Student: How does a nanobody grip a surface where greasy side chains lie among charged ones? The target is a DUF6841 domain-containing protein from Chloroflexota.

Target sequence: MTDSEKQAIEAALFWNEEGFNKRDRNISVDLMHFPHIRLWNNQFSVFNSAEEFLTGFDLQTKKLKQEGWTHTVTKEIKAVQYDDSKVHLLLLQSRRNKHDVEIENFQTLWIMTKIDGKWGIKFRSSFVAGASQISETTI

Starting nanobody: EVQLVESGGGLVQAGGSLGLSCSASGLTDSFLLMGWYRQAPGKQREFVARIFSSGYISYADTVKGRFTISRDNAKNTVYLQMNSLKPEDTAVYYCSSMDFNVKEYWGQGTLVTVSS

The two are predicted to dock like this:
């Protein structure tokens, strides 16, 4: 496994564990590269900045908690295409409740980029059925 | 085969200190992260601390300021320095690690007993 693969995988897992799961606003945007693009329900959402990314953050947190969510486990992660500055990750993730019982599992594709020596998430295409982050930008 | 071997458990008085270590073998690459969990009798296993290969560290709120995790990436070894120990810290402490395929590995556990 190359250094690019390892560094991209670590950045992705770190974002999930320390940003997403802890609902930490600062870490959540620190590991994003902007513009950040999400494909969900056959629609693109574009987040042009940390401010735009955070606009729906609290609503997403509320919806996640309403579903009984407390944390997401990454069950599988694989770098399928990569070079020194970009890594395509296939992930299998599991949303779980406070008893560590699976609520939903889903596949997602993340594109990690290295910009100015820092790996971040540039793109996510998710098959998740539950609470999803959606920007107000309609494309 | 990946193996995690813990050492350093034992009996200590409240207010005392104890250091744990965990050595990993059987992998050719470093781990993505290594950490410590603990399980007190009749309770669920709980997160204590973890360290990523990049050096980022996370602690459970109940141990912040008292426990320190560190890692020697070259040796695939993680350490847990436990200070200001309380009877509530009594538990079996488990070393854990995650590889870059997010496969988890667990040690056999080492008992830490904190007497009042």
């Amino acid at each position: 496994m190359t250094d690019s693969e390892k560094q991209a995988i670590e950045a992705a897992l770190f974002w999930n564990e320390e940003g997403f799961n802890k609902r930490d606003r600062n870490i959540s945007v620190d590991l994003m590269h902007f513009p950040h693009i999400r494909l969900w329900n056959n629609q693109f959402s574009v987040f042009n900045s940390a401010e735009e990314f955070l606009t729906g953050f609290d609503l997403q947190t509320k919806k996640l908690k309403q579903e009984g969510w407390t944390h997401t486990v990454t069950k599988e992660i694989k770098a399928v295409q990569y070079d020194d500055s970009k890594v395509h990750l296939l992930l299998l993730q599991s949303r779980r409740n406070k008893h560590d019982v699976e609520i939903e599992n889903f596949q997602t594709l993340w594109i990690m980029t290295k910009i100015d020596g820092k790996w971040g998430i540039k793109f996510r295409s998710s098959f998740v059925a539950g609470a999803s982050q959606i920007s107000e930008t309609t494309i | 085969e990946v193996q995690l071997v813990e050492s350093g458990g034992g009996l200590v008085q409240a207010g005392g200190s104890l250091g744990l270590s965990c050595s990993a073998s059987g992998l050719t690459d470093s781990f993505l992260l290594m950490g410590w969990y603990r399980q007190a009798p009749g309770k669920q296993r709980e997160f204590v601390a973890r360290i990523f290969s990049s050096g980022y560290i996370s602690y459970a709120d109940t141990v912040k300021g008292r426990f320190t995790i560190s890692r020697d990436n070259a040796k695939n070894t993680v350490y847990l320095q436990m200070n200001s120990l309380k009877p509530e810290d009594t538990a079996v402490y488990y070393c854990s690690s995650m590889d870059f395929n997010v496969k988890e590995y667990w040690g056999q556990g080492t008992l830490v007993t904190v007497s009042s």

Tutor: It has to cover the target's helical Ile9, Leu13 and Phe14 while offering polar partners to Lys6, Glu10, Glu17, Glu18 and Lys22. Numbering is sequential along each chain, without an antibody scheme. The structures are models, so every effect on binding is a prediction too. Each mutant is compared with the template, the best nanobody so far.

Student: What does p.Asp29Glu do?

Tutor: Asp29, in CDR1, forms a salt bridge with target Lys6. The mutation is predicted to leave binding about the same. Glutamate keeps the bridge, so either length of acid seems to serve.

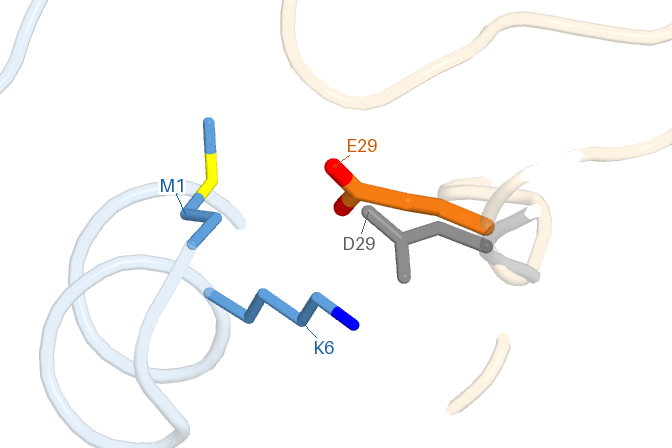
The p.Asp29Glu mutation beside target Met1 and Lys6, with the old side chain gray, the new one orange and target residues blue. These views use one predicted model apiece and draw its polar contacts as dashes; only those that persist from model to model count as bonds in the text.

Student: And p.Leu33Tyr + p.Phe100Trp?

Tutor: Leu33 in CDR1 only grazes target Leu13, while Phe100 in CDR3 rests against Met1, Lys6 and Ile9. This pair is predicted to impair binding. Trp100 adds target Glu10, but Tyr33 finds no lasting contact, and CDR2 loses Arg50's salt bridge to Glu18 and Ser53's hydrogen bond to Glu10. The added bulk may shift the loops, though neither mutation can be singled out.

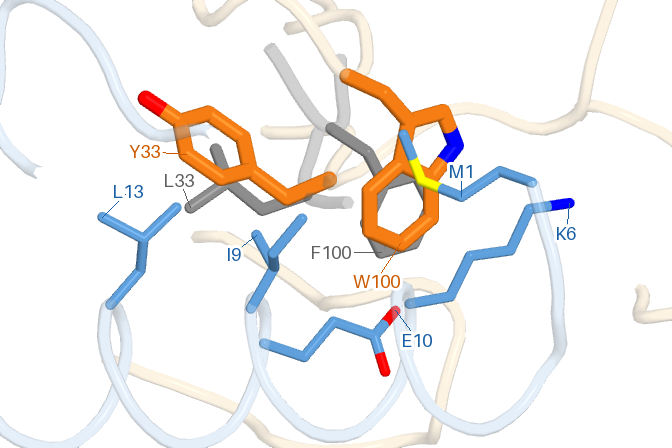
The p.Leu33Tyr + p.Phe100Trp mutations with target Met1, Lys6, Ile9, Glu10 and Leu13.

Student: What about p.Phe52Trp?

Tutor: Phe52, in CDR2, lies against target Glu10, Phe14 and Glu18. Tryptophan is predicted to improve binding, and this mutant becomes the template. Trp52 covers target Leu13, Phe14, Glu17 and Glu18, and hydrogen-bonds to Glu18. Indole probably suits this mixed patch because it combines a broad nonpolar face with an NH donor. The gain comes despite the nanobody's Arg50 now sitting near the like-charged target Lys22.

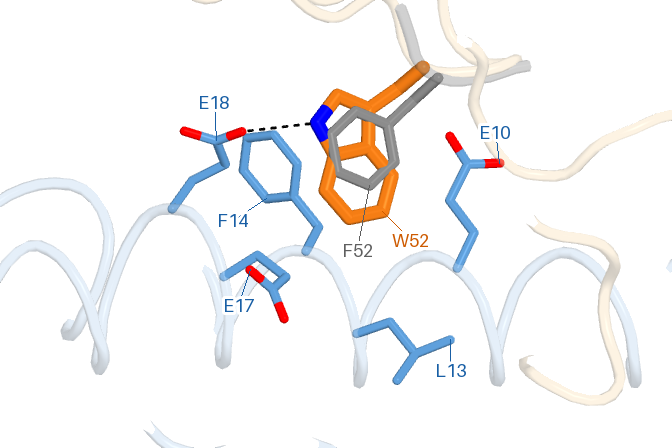
The p.Phe52Trp mutation with target Glu10, Leu13, Phe14, Glu17 and Glu18.

Student: How does p.Phe100Tyr fare?

Tutor: Phe100 covers target Met1, Lys6 and Ile9. Predicted binding hardly moves. Tyrosine touches the same residues, and its hydroxyl appears to add nothing useful.

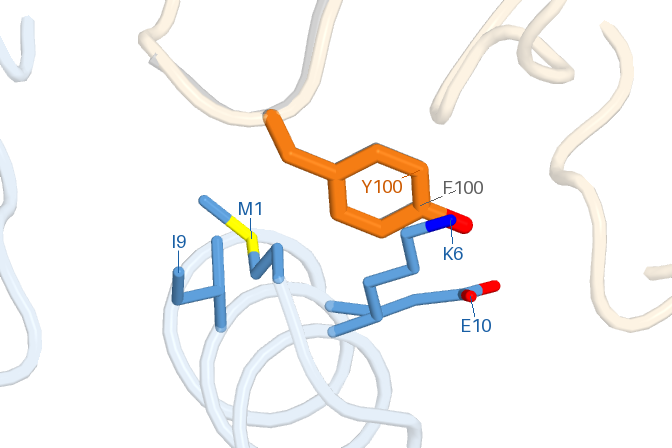
The p.Phe100Tyr mutation with target Met1, Lys6, Ile9 and Glu10.

Student: What happens with p.Trp52Asn + p.Tyr56Met?

Tutor: Trp52 spans target Leu13, Phe14, Glu17 and Glu18, and its CDR2 neighbor Tyr56 meets Phe14 and Glu18. Replacing both is predicted to impair binding severely. Asn52 reaches only Glu10, and Met56 only Phe14. Losing the aromatic cover and the indole's hydrogen bond is a likely cause, though the mutations' shares are unresolved.

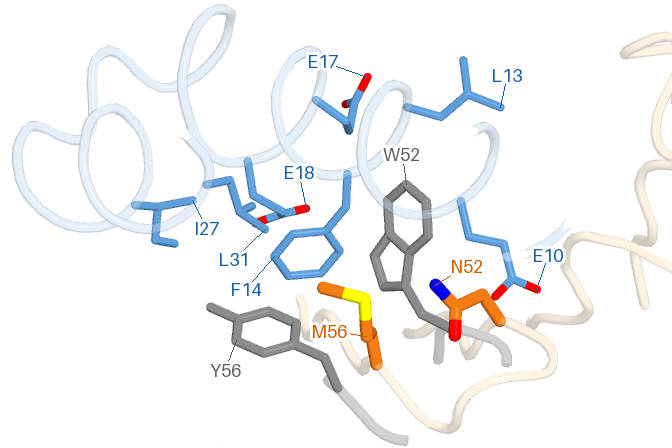
The p.Trp52Asn + p.Tyr56Met mutations with target residues including Glu10, Leu13, Phe14, Glu17 and Glu18.

Student: And p.Arg50Gln + p.Phe100His?

Tutor: Arg50, in CDR2, forms salt bridges with target Glu17 and Glu18, close to Lys22, while Phe100 covers Met1, Lys6 and Ile9. Together the mutations are predicted to impair binding greatly. The mutant has no reliable modeled placement, so new contacts cannot be read. Removing the positive charge or making the ring more polar could each contribute.

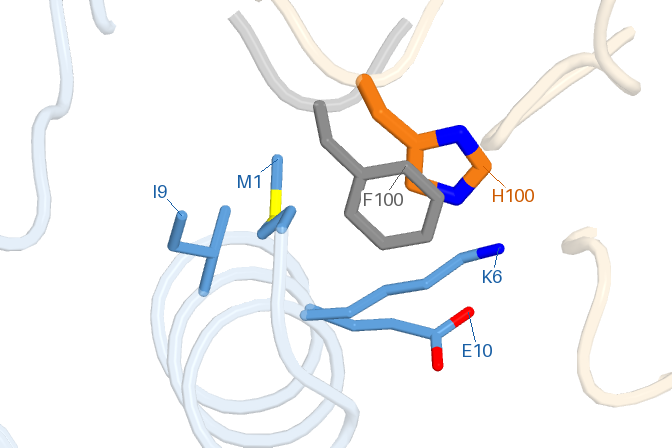
The p.Phe100His mutation with target Met1, Lys6, Ile9 and Glu10.

Student: What does p.Tyr56Arg change?

Tutor: Tyr56 leans on target Phe14 and Glu18. Binding is predicted to stay much as it is. Arg56 keeps Phe14 but forms no salt bridge, and Trp52 trades its Glu18 contacts for Glu10. A ring seems optional at 56, and a charge near acids need not pair with them.

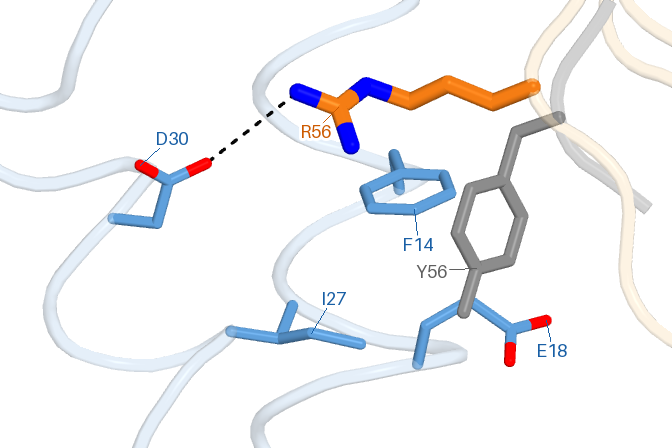
The p.Tyr56Arg mutation with target Phe14, Glu18, Ile27 and Asp30.

Student: What about p.Leu32Val + p.Ser53Ala?

Tutor: Leu32 in CDR1 sits against target Glu10 and Leu13, and Ser53 in CDR2 hydrogen-bonds to Glu10. The combination is predicted to improve binding, so both mutations join Trp52 in the template. Val32 keeps the same partners, Ala53 bonds to Glu10 through its backbone, and the nanobody's Ser58 loses its bond to Glu18. Smaller side chains might seat more easily, but the contacts explain neither the gain nor which mutation supplies it.

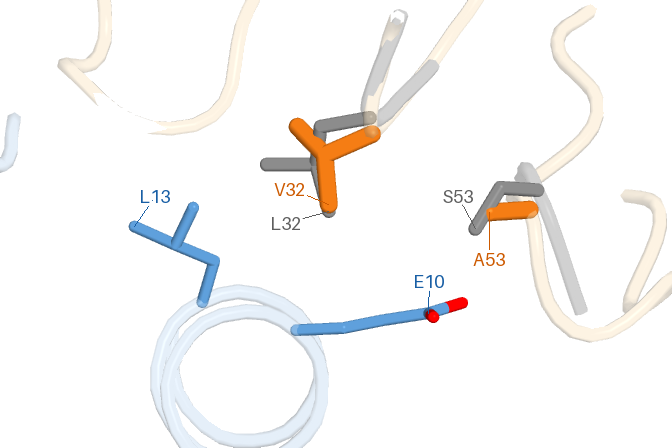
The p.Leu32Val + p.Ser53Ala mutations with target Glu10 and Leu13.

Student: How about p.Val32Asn + p.Ala53Tyr?

Tutor: Val32 touches target Glu10 and Leu13, and Ala53's backbone bonds to Glu10. These mutations are predicted to impair binding sharply. Tyr53 preserves the backbone bond, but Asn32 loses Leu13. A polar amide probably suits that leucine poorly, although tyrosine's bulk may also matter.

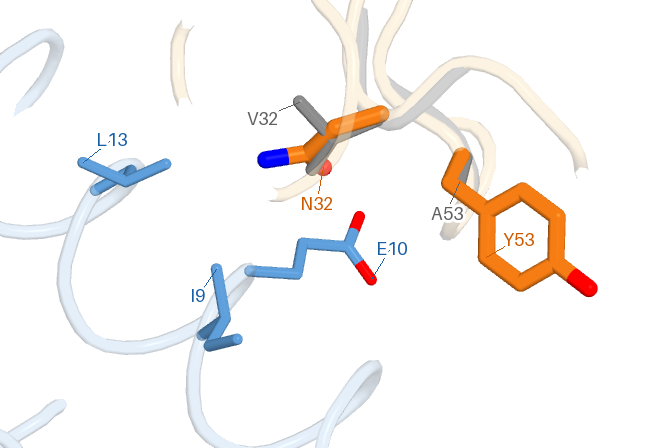
The p.Val32Asn + p.Ala53Tyr mutations with target Ile9, Glu10 and Leu13.

Student: And p.Val32Arg + p.Ser58Gly?

Tutor: Val32 lies on target Glu10 and Leu13, while Ser58 in CDR2 hydrogen-bonds to Lys22. Here the prediction is a large impairment of binding. Arg32 holds no stable contact, even with Glu10 nearby, and Gly58 merely brushes Glu18 and Lys22. The nanobody's Ser54 also loses its side-chain bond to Glu10. Position 32 again seems to prefer a nonpolar residue, but the missing serine could share the blame.

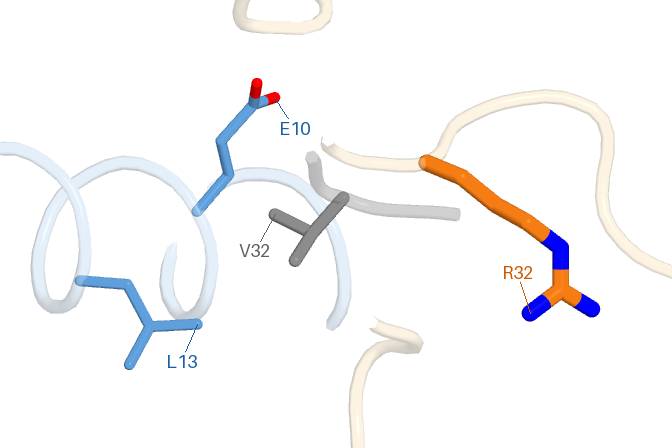
The p.Val32Arg mutation with target Glu10 and Leu13.

Student: What comes of p.Tyr56Gln + p.Val102Ala?

Tutor: Tyr56 meets target Phe14 and Glu18, and Val102 in CDR3 touches Leu13 and the strand residues Glu76 and Ile77. No clear change in binding is predicted. Gln56 retains Phe14, and Ala102 touches Thr74 instead. The nanobody's Met98 picks up Leu13 and Arg50 bonds to Glu17's backbone, which may offset the losses.

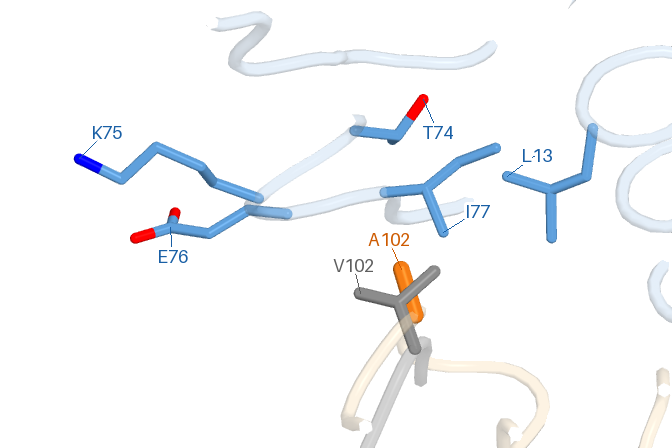
The p.Val102Ala mutation with target Leu13, Thr74, Lys75, Glu76 and Ile77.

Student: What about p.Ala53Pro + p.Phe100Tyr?

Tutor: Ala53's backbone bonds to target Glu10, and Phe100 rests on Met1, Lys6 and Ile9. The mutant is predicted to bind about as well as the template. Tyr100 keeps those partners. Proline, lacking a backbone NH, simply presses against Glu10, and neighboring Ser54 loses its bonds to that glutamate. Those bonds may be dispensable, or offset by new packing, including Tyr56 against target Ile27.

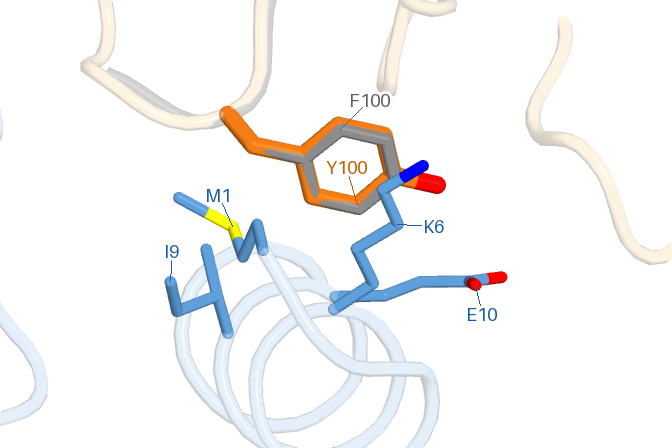
The p.Phe100Tyr mutation with target Met1, Lys6, Ile9 and Glu10.

Student: And p.Tyr56Phe + p.Phe100Tyr?

Tutor: Tyr56 contacts target Phe14 and Glu18, and Phe100 contacts Met1, Lys6 and Ile9. The exchange is predicted to be roughly neutral for binding. Both rings keep their partners, and Phe56 adds Ile27. Neither hydroxyl appears important.

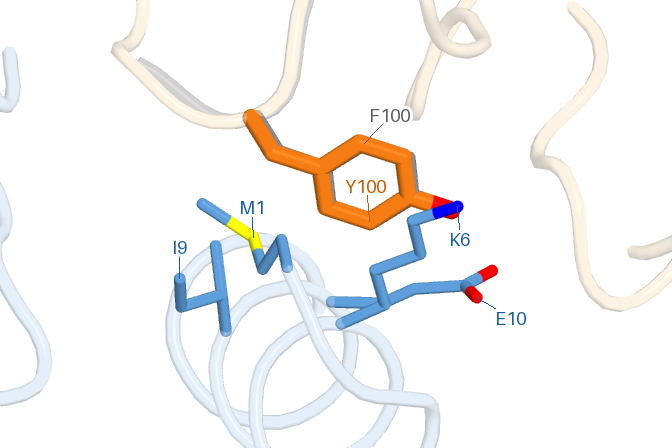
The p.Phe100Tyr mutation beside target Met1, Lys6, Ile9 and Glu10.

Student: What does p.Ala53Leu do?

Tutor: Ala53 engages target Glu10 through its backbone. Predicted binding is essentially unchanged. Leucine keeps that bond and gains no contact, suggesting there is spare room here.

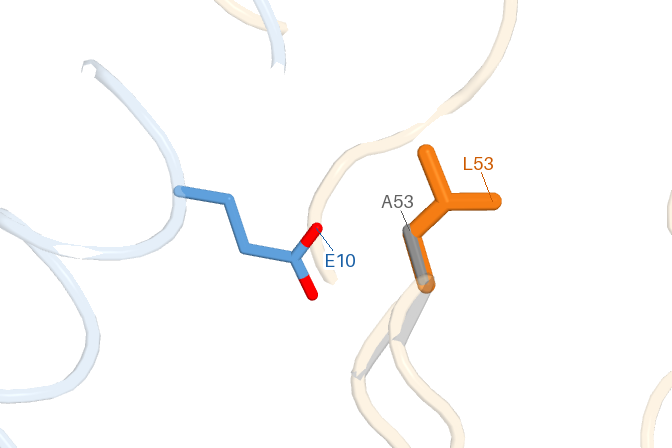
The p.Ala53Leu mutation with target Glu10.

Student: And p.Ser30Ala?

Tutor: Ser30, in CDR1, only skims target Lys6. The mutation is predicted to make little difference to binding. Ala30 has no persistent contact, as fits a peripheral position.

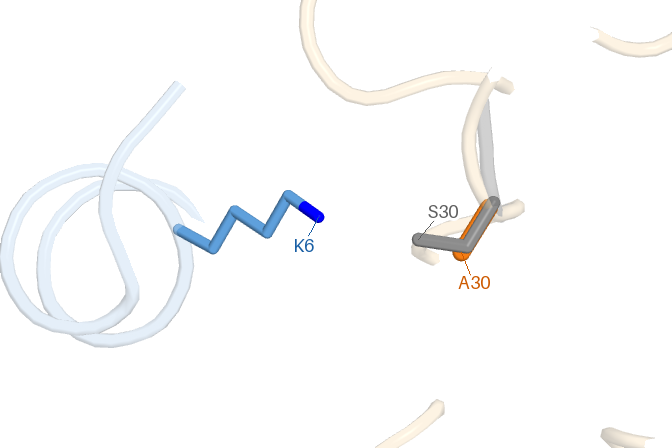
The p.Ser30Ala mutation with target Lys6.

Student: Which design is best overall?

Tutor: The template carrying p.Leu32Val + p.Phe52Trp + p.Ser53Ala. It is predicted to bind far better than the starting nanobody, and its interface is modeled with confidence.

Final nanobody: EVQLVESGGGLVQAGGSLGLSCSASGLTDSFVLMGWYRQAPGKQREFVARIWASGYISYADTVKGRFTISRDNAKNTVYLQMNSLKPEDTAVYYCSSMDFNVKEYWGQGTLVTVSS

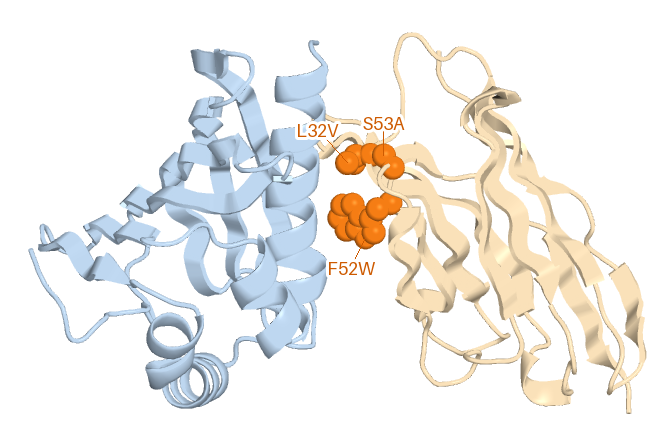
The whole final complex, with the target pale blue, the nanobody pale orange and side chains that differ from the start as orange spheres.

Student: So what does this target want from a binder?

Tutor: The predictions favor tryptophan at nanobody position 52, covering target Leu13 and Phe14 and bonding to Glu18. That is the one gain traced to a single mutation. Around it they favor a compact nonpolar residue at 32 against Leu13, paired with alanine at 53, and phenylalanine or tyrosine at 100 over Met1, Lys6 and Ile9. They also support keeping the polar partners: an acid at 29 for Lys6, Arg50 for Glu17 and Glu18, and Ser58 for Lys22. Positions 30, 53, 56 and 102 tolerate some variation.

They disfavor polar or charged residues at 32, shrinking 52, enlarging 33 and 100 together, and replacing Arg50 and Phe100 with glutamine and histidine. Each of those warnings comes from a double mutant, so the fault of any one residue remains an inference.